# Mutating an antibody Fv against a DP-EP family protein

Target, a DP-EP family protein from unclassified Pseudoalteromonas: MTTVDNNQLIKFSVNVTINENDEAVFKYTENGHEVSGGGEVTVPNTHGVYTLDEETLKRGFYFVGAELSGPIVEDFSFKIINGGQSIVVVDSNKNAGDLCLQFIVAIPTIQKYISADPQVRNEPR

Starting heavy (HC) and light (LC) chains, each numbered sequentially: VH: EVQLQQSGPELVKPGASVKMSCKASGYTSTVGIIHWNKQSHGKSLEWIGYIVSSIGRTGYNHKFKGKATLTVDKSSSTAYMDVRTLTSEDSAVYYCGRPYGIDGFYWGQGTTLTVSS VL: DVLMTQTPLSLPVSLGDQASISCRSSQTLLFDKGNYLLEWYLQKPGQSPKLLIYKASNRASGVPDRFSGSGSGTDFTLKISRVEAEDLGVYYCFQRVQLPTTFGGGTKLEIK

Backbone model:
Amino acid sequence: MTTVDNNQLIKFSVNVTINENDEAVFKYTENGHEVSGGGEVTVPNTHGVYTLDEETLKRGFYFVGAELSGPIVEDFSFKIINGGQSIVVVDSNKNAGDLCLQFIVAIPTIQKYISADPQVRNEPR
Amino acid sequence: EVQLQQSGPELVKPGASVKMSCKASGYTSTVGIIHWNKQSHGKSLEWIGYIVSSIGRTGYNHKFKGKATLTVDKSSSTAYMDVRTLTSEDSAVYYCGRPYGIDGFYWGQGTTLTVSS
Amino acid sequence: DVLMTQTPLSLPVSLGDQASISCRSSQTLLFDKGNYLLEWYLQKPGQSPKLLIYKASNRASGVPDRFSGSGSGTDFTLKISRVEAEDLGVYYCFQRVQLPTTFGGGTKLEIK
Repeated sequence: MTTVDNNQLIKFSVNVTINENDEAVFKYTENGHEVSGGGEVTVPNTHGVYTLDEETLKRGFYFVGAELSGPIVEDFSFKIINGGQSIVVVDSNKNAGDLCLQFIVAIPTIQKYISADPQVRNEPR
Repeated sequence: EVQLQQSGPELVKPGASVKMSCKASGYTSTVGIIHWNKQSHGKSLEWIGYIVSSIGRTGYNHKFKGKATLTVDKSSSTAYMDVRTLTSEDSAVYYCGRPYGIDGFYWGQGTTLTVSS
Repeated sequence: DVLMTQTPLSLPVSLGDQASISCRSSQTLLFDKGNYLLEWYLQKPGQSPKLLIYKASNRASGVPDRFSGSGSGTDFTLKISRVEAEDLGVYYCFQRVQLPTTFGGGTKLEIK
């Protein structure tokens, strides 16, 4: 078997709302179903594409970055695309372990907000 | 608490360009948003645009696109605005401002630009 | 663009008078959950705007309690219960619900 295409692509739709405590609440959808936005990764060079949904874009949000924490940070990189409407996260999946991936979004007239999630676990094979 | 210190007044001739600055103190550069506004004598403030300091993303009022250019130096926490091809209509006080959540803006003290022959 | 209409444009008063300034927006300033992103500023000659009221009704730190803001939707009011000399200047309402952010045309509070 040839090395399977290592560019597994997972697409998420992201909804961001602001709660009563001025905190951002992130919800992730894959194929119309609410999901965690993360999970277990077993494929090398997995690409997660997170795209703000129309409702979130109308609220004025856009991605400005991400913060990565945990023992496997070096497996991850990201790039903002489509003028901040999407962020692409690339996970090499070279090292086993856990990562907290926190997205940073902004509304220009208000401030930046940071997500509490998702969590990603790498299980290289 | 954020404080915004703007560069001093400018007296320039028509046709020239000017670059003014807005320096933040007490502010980290991971993500910051600086807005610019123009206030002509006797009028209210008019929005020019914004810049996100961490990534250099800008948004402009279409009325000022091509007239004003926003940049940032992340290492010094300083935002800049270049205003080109100056005419007397560009004479104004220019303010930088930074949003503070839904609770308001912090405003700089203003930079007075006088365009006179 | 959100149009912001202030009335009156000029408000002559005697010291000690009550003053009332109206601001009307061309569309709702509701951001979320009852938060209206409507601010009131006072600008004195040669100075930057000073925040008085945020979220339509909240006084900024250090602002005397003779200032009060009210309203919702598209109609907002700033009141000064007893005008003092330090209150003279130009008052602006300001929306930042959407870009471009916009100010009202101003209300000059001045001595009769």

Every structure and binding outcome here was computed, and none was measured.

## Candidate 1

With HC F105Y + LC D32L, predicted binding held steady, so the starting design remained the baseline. HC F105 had grazed target T109, while tyrosine made no lasting contact. LC L32 packed against target I18 and R59, where aspartate had only brushed I18, but LC L37 lost target I110. Gains and losses may have cancelled.

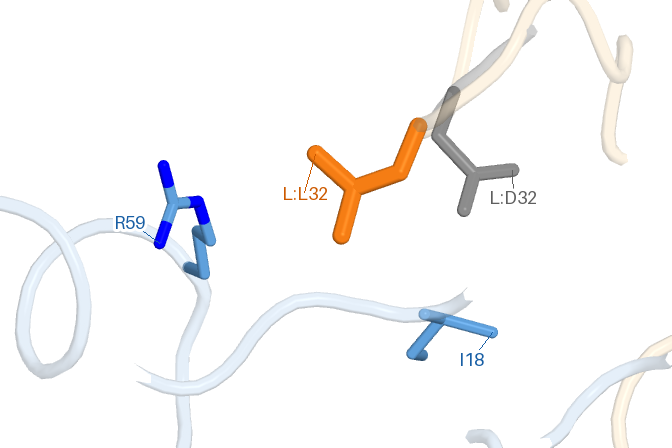
LC D32L beside target I18 and R59, with the old side chain gray, the new one orange and target residues blue. In every panel, a dashed line is a polar contact in that particular model; a bond that most other predictions lack is treated as absent in the text.

## Candidate 2

For HC H35I + HC Y50W, binding probably deteriorated. HC H35, in CDR-H1, had hydrogen-bonded to the backbone of target P108 and packed against P108 and T109, while HC Y50, in CDR-H2, also rested on P108. The variant could not be placed reliably, but isoleucine's side chain cannot hydrogen-bond, and tryptophan may have crowded the proline.

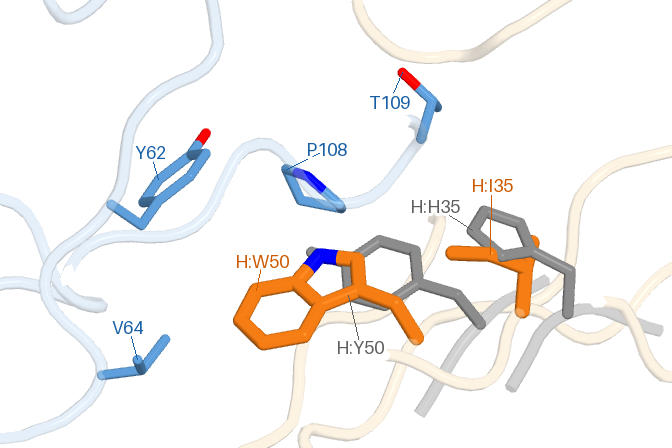
HC H35I + HC Y50W with target Y62, V64, P108 and T109.

## Candidate 3

HC H35W + HC R57N yielded a much looser predicted binder. Besides replacing the histidine, it shortened HC R57, which had lain against target Y62 and hydrogen-bonded to the backbone of target G83. No dependable pose emerged, though asparagine plausibly lacked arginine's reach.

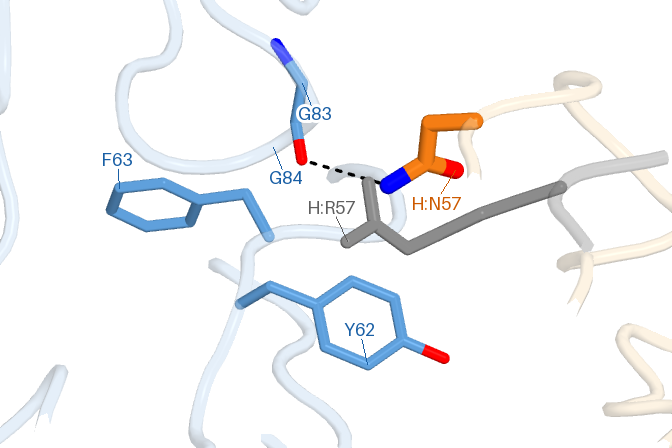
HC R57N with target Y62, F63, G83 and G84.

## Candidate 4

HC Y100W + HC G101I was likely looser than the baseline. In CDR-H3, HC Y100 had only skimmed target I110, whereas HC G101 had formed a backbone-to-backbone hydrogen bond with it. The new pose was uncertain. A branched side chain might have hindered that close approach.

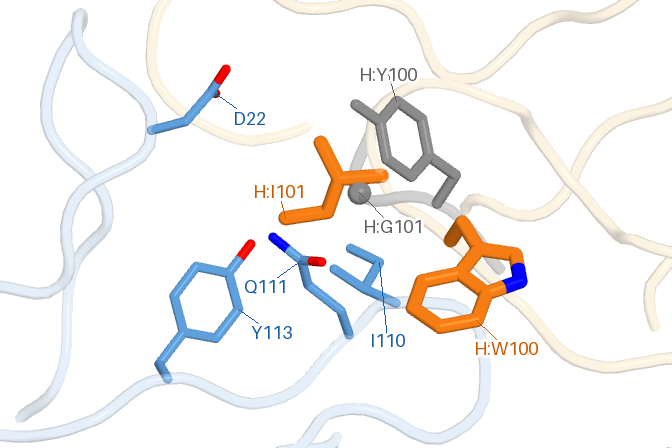
HC Y100W + HC G101I with target D22, I110, Q111 and Y113.

## Candidate 5

With HC H35P + HC S54V, modelled binding dropped steeply. HC S54 had made only glancing contact with target V64. No trustworthy pose was found, but proline could not supply the histidine's bond to target P108 and may have distorted its own strand.

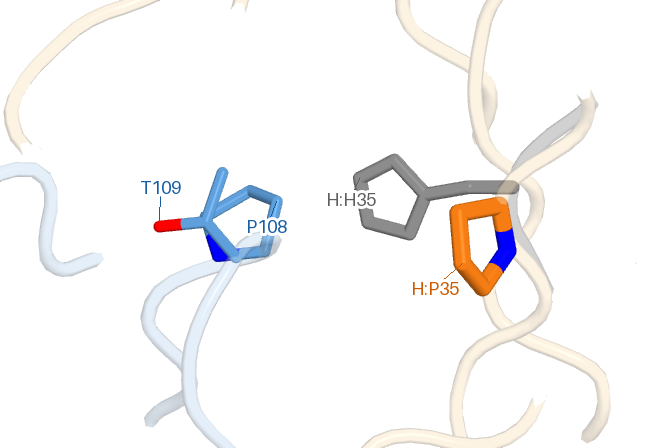
HC H35P, laid onto the earlier design's pose, with target P108 and T109.

## Candidate 6

For HC G101S + LC R96N, binding probably weakened. LC R96, in CDR-L3, had packed against target T109 and shared hydrogen bonds with it involving both residues' backbones. With the pose unresolved, either shortening this arginine or stiffening the glycine position could have been responsible.

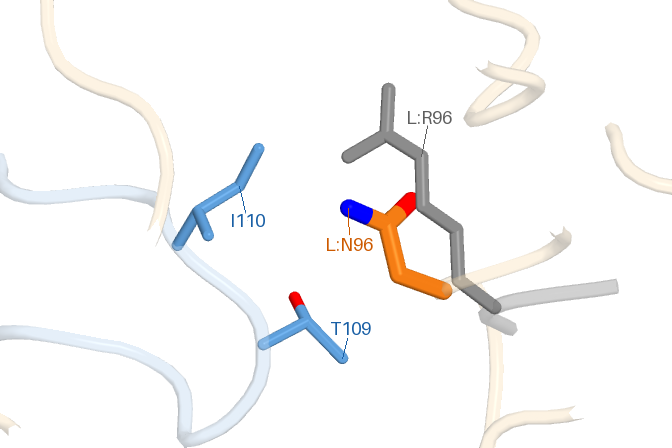
LC R96N with target T109 and I110.

## Candidate 7

HC V31D + HC S54T + HC G56N + LC D32G yielded a tighter predicted binder and became the baseline. HC V31 had simply packed against target K112, whereas D31 hydrogen-bonded to it through its own backbone. HC T54 also bonded to that lysine, where serine had only grazed target V64.

HC position 56 stayed out of contact, LC G32 gave up a faint touch on target I18, and HC I102 lost target I110. Polar partners and a nearby negative charge plausibly suited the lysine, though no mutation was tested alone.

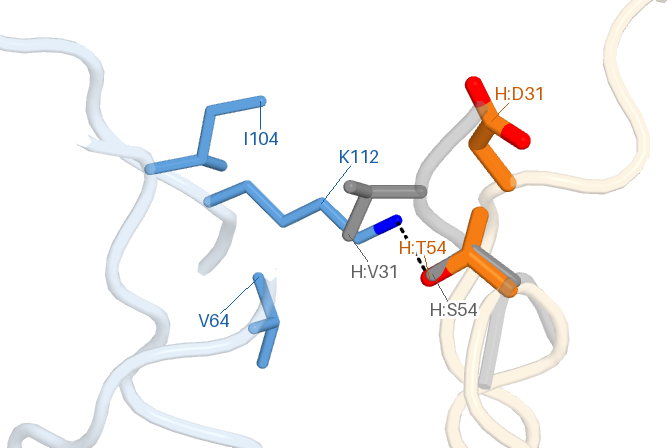
HC V31D + HC S54T with target V64, I104 and K112.

## Candidate 8

HC I34M + LC T101I was likely tighter still and was carried forward. LC I101 packed against target T109 as threonine had, perhaps offering its methyl group a more hydrophobic neighbor. HC position 34 had no steady target contact before or after. Elsewhere, HC T30 gained target Q111 and HC I55 gained target I80, suggesting that the loops had settled differently.

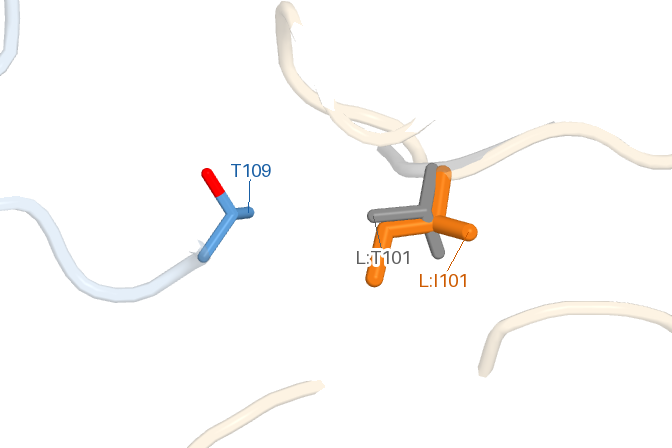
LC T101I with target T109.

## Candidate 9

With HC D31V + HC I33V + HC T54S + HC G101N, predicted binding fell. HC V31 lost the hydrogen bond to target K112, and the shorter HC V33 kept target P108 but lost Q111. HC S54 lacked the bond that threonine by then made to the backbone of target V64. HC N101 packed against target Q111 instead of bonding to I110.

HC T30 also lost target Q111. Added packing by HC H35, LC F31 and LC L37 apparently did not compensate for these losses.

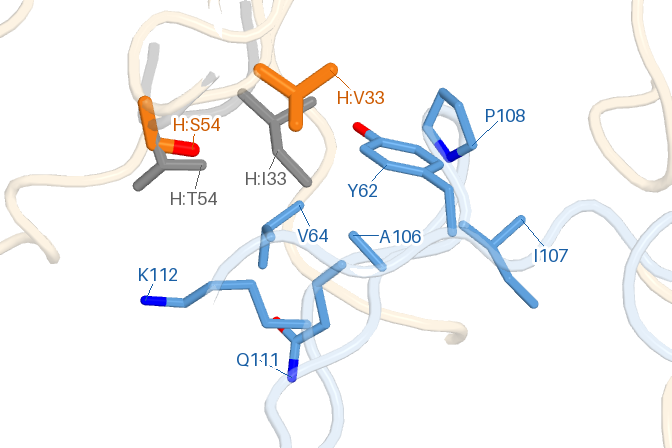
HC I33V + HC T54S with target Y62, V64, P108, Q111 and K112.

## Candidate 10

For HC D31V + HC I102L, binding probably declined. HC L102 kept isoleucine's contact with target D22 and added target I110, which LC L37 also regained. However, HC V31 lost target K112 and HC T30 lost target Q111. As in candidate 9, this suggested that the aspartate was worth more than extra packing elsewhere.

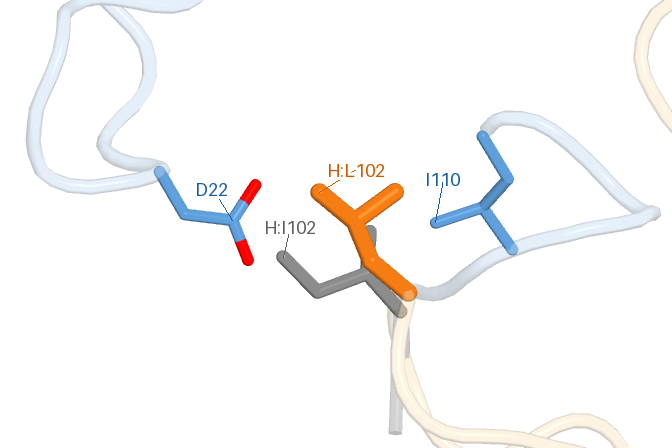
HC I102L with target D22 and I110.

## Candidate 11

HC Y50L + HC T54H + HC I55T + HC Y100D gave a far looser predicted binder. The CDR-H2 residues had held target P108, V64 and I80. No reliable pose was obtained, but losing the tyrosine ring and making HC I55 smaller and more polar may have uncovered this hydrophobic surface.

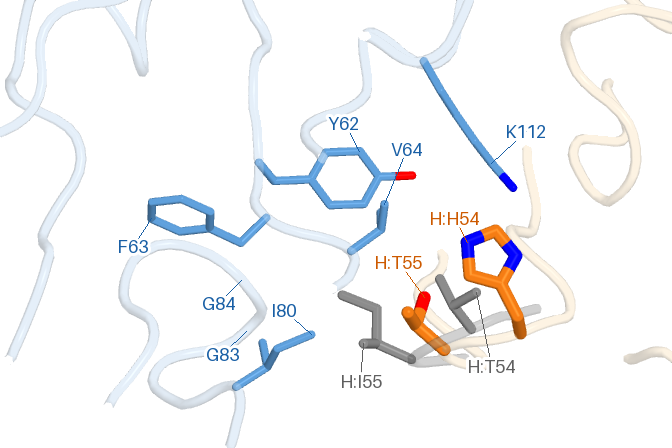
HC T54H + HC I55T with target Y62, V64, I80 and K112.

## Candidate 12

HC Y50R + HC T54M + HC I55L + HC G101M was likely much looser than the baseline. It altered the same CDR-H2 contacts along with the glycine bonded to target I110. The pose was doubtful, so the cause remained open. Arginine may have brought unwelcome charge beside target P108, and methionine lacked threonine's hydroxyl.

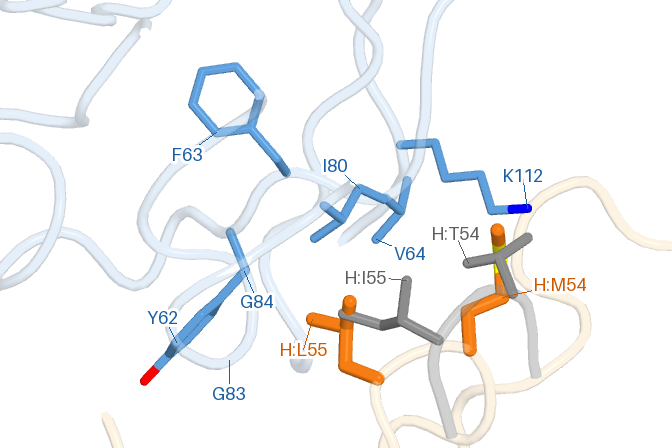
HC T54M + HC I55L with target Y62, V64, I80 and K112.

## Candidate 13

With HC D31F + HC H35Y + HC Y50W + LC I101S, computed binding dropped sharply. These positions had engaged target K112, P108 and T109. The complex could not be modelled with confidence. Larger rings might have crowded the site, while serine offered T109 little to pack against.

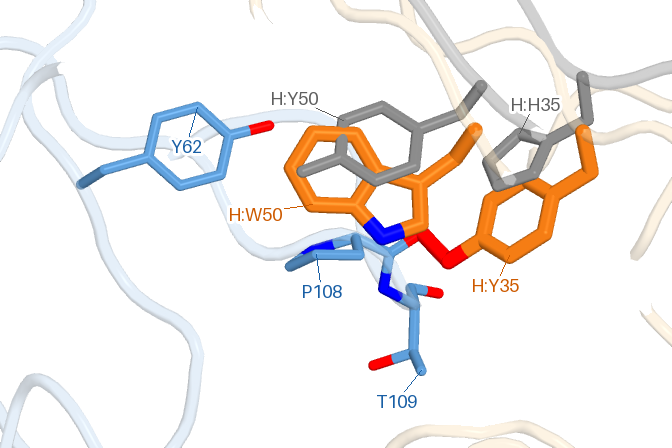
HC H35Y + HC Y50W with target Y62, P108 and T109.

## Candidate 14

For HC I33W + HC V52I + HC G101L + LC F31A, binding probably deteriorated greatly. HC I33 had packed against target P108 and Q111, HC V52 against target V64, and LC F31 against target I107 and I110. No convincing pose emerged. Added heavy-chain bulk and loss of the light-chain ring were both plausible causes.

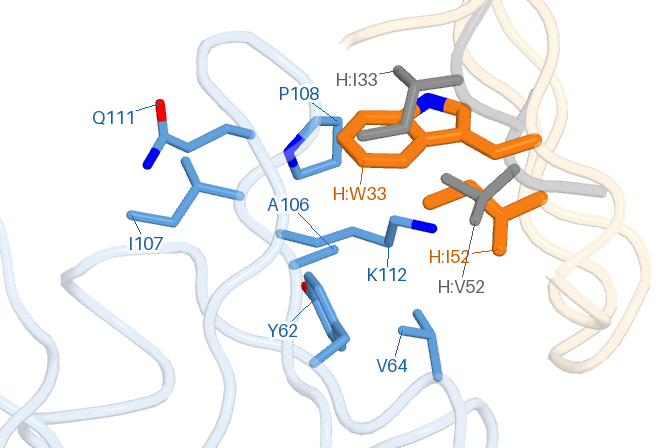
HC I33W + HC V52I with target Y62, V64, P108 and Q111.

## Candidate 15

HC V52L + LC N35H yielded a tighter predicted binder and became the baseline. Valine had rested on target V64, whereas the longer leucine reached target P108, joining HC I33 and HC Y50 around the proline. LC position 35 made no steady contact in either form, so the leucine was the likelier contributor, although it was not tested alone.

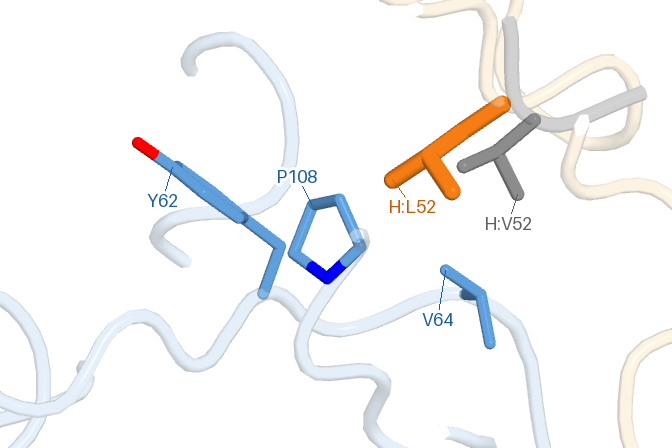
HC V52L with target Y62, V64 and P108.

## Candidate 16

HC L52Y + HC Y100F + LC L37D + LC R96Y was likely far looser than the baseline. Tyrosines replaced the leucine on target P108 and the arginine on target T109, while the other positions had only brushed target I110. The pose was unreliable, but the rings may have fitted poorly, and aspartate placed a charge near a hydrophobic residue.

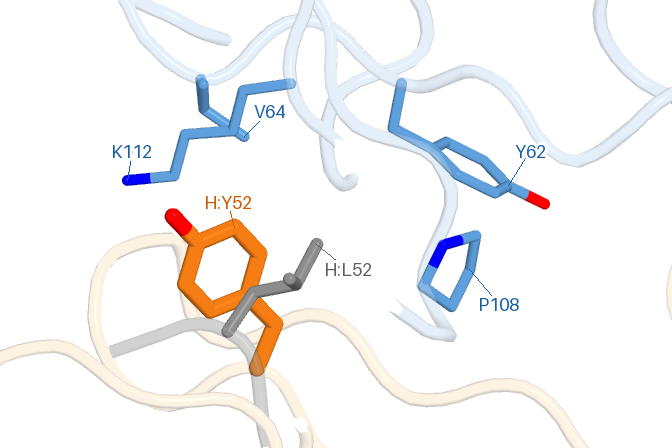
HC L52Y with target Y62, V64, P108 and K112.

## The resulting design

Candidate 15 was the best overall, with a confidently modelled interface and far better predicted binding than the start. It carried HC V31D + HC I34M + HC V52L + HC S54T + HC G56N + LC D32G + LC N35H + LC T101I.

Final sequences: VH: EVQLQQSGPELVKPGASVKMSCKASGYTSTDGIMHWNKQSHGKSLEWIGYILSTINRTGYNHKFKGKATLTVDKSSSTAYMDVRTLTSEDSAVYYCGRPYGIDGFYWGQGTTLTVSS VL: DVLMTQTPLSLPVSLGDQASISCRSSQTLLFGKGHYLLEWYLQKPGQSPKLLIYKASNRASGVPDRFSGSGSGTDFTLKISRVEAEDLGVYYCFQRVQLPITFGGGTKLEIK

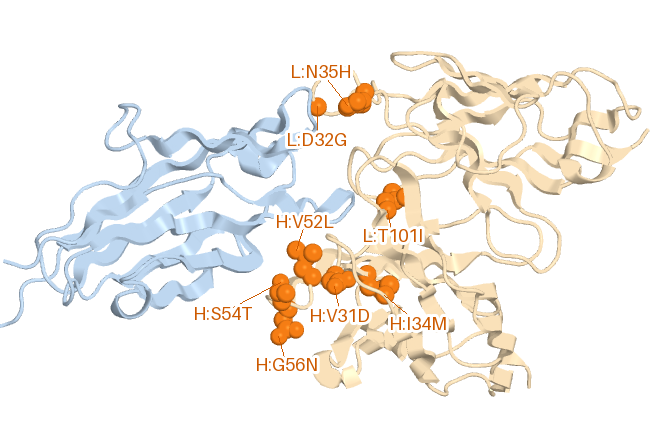
The whole final complex, with the target pale blue, the binder pale orange and side chains differing from the start as orange spheres.

## What this target wanted

The predictions favored a close fit around target P108, T109 and I110. Around P108, they kept the hydrogen-bonding HC H35, aromatic HC Y50, and aliphatic HC I33 and HC L52. T109 was held by LC R96 and the hydrophobic HC P99, LC L99 and LC I101. I110 paired with the backbone of HC G101 and packed against the ring of LC F31.

At the edges, they favored aspartate at HC 31 beside target K112, isoleucine at HC 55 on target V64 and I80, and a long arginine at HC 57 reaching target Y62 and G83. Threonine at HC 54 was retained, though it made no steady contact in the final model.

Every candidate that replaced HC H35, HC Y50, HC G101 or LC R96 was predicted to bind worse, as was every one adding larger rings around target P108. Because mutations always came in groups, these were cautions rather than individual verdicts. Overall, the predictions favored preserving the central hydrogen bonds and making modest changes around them.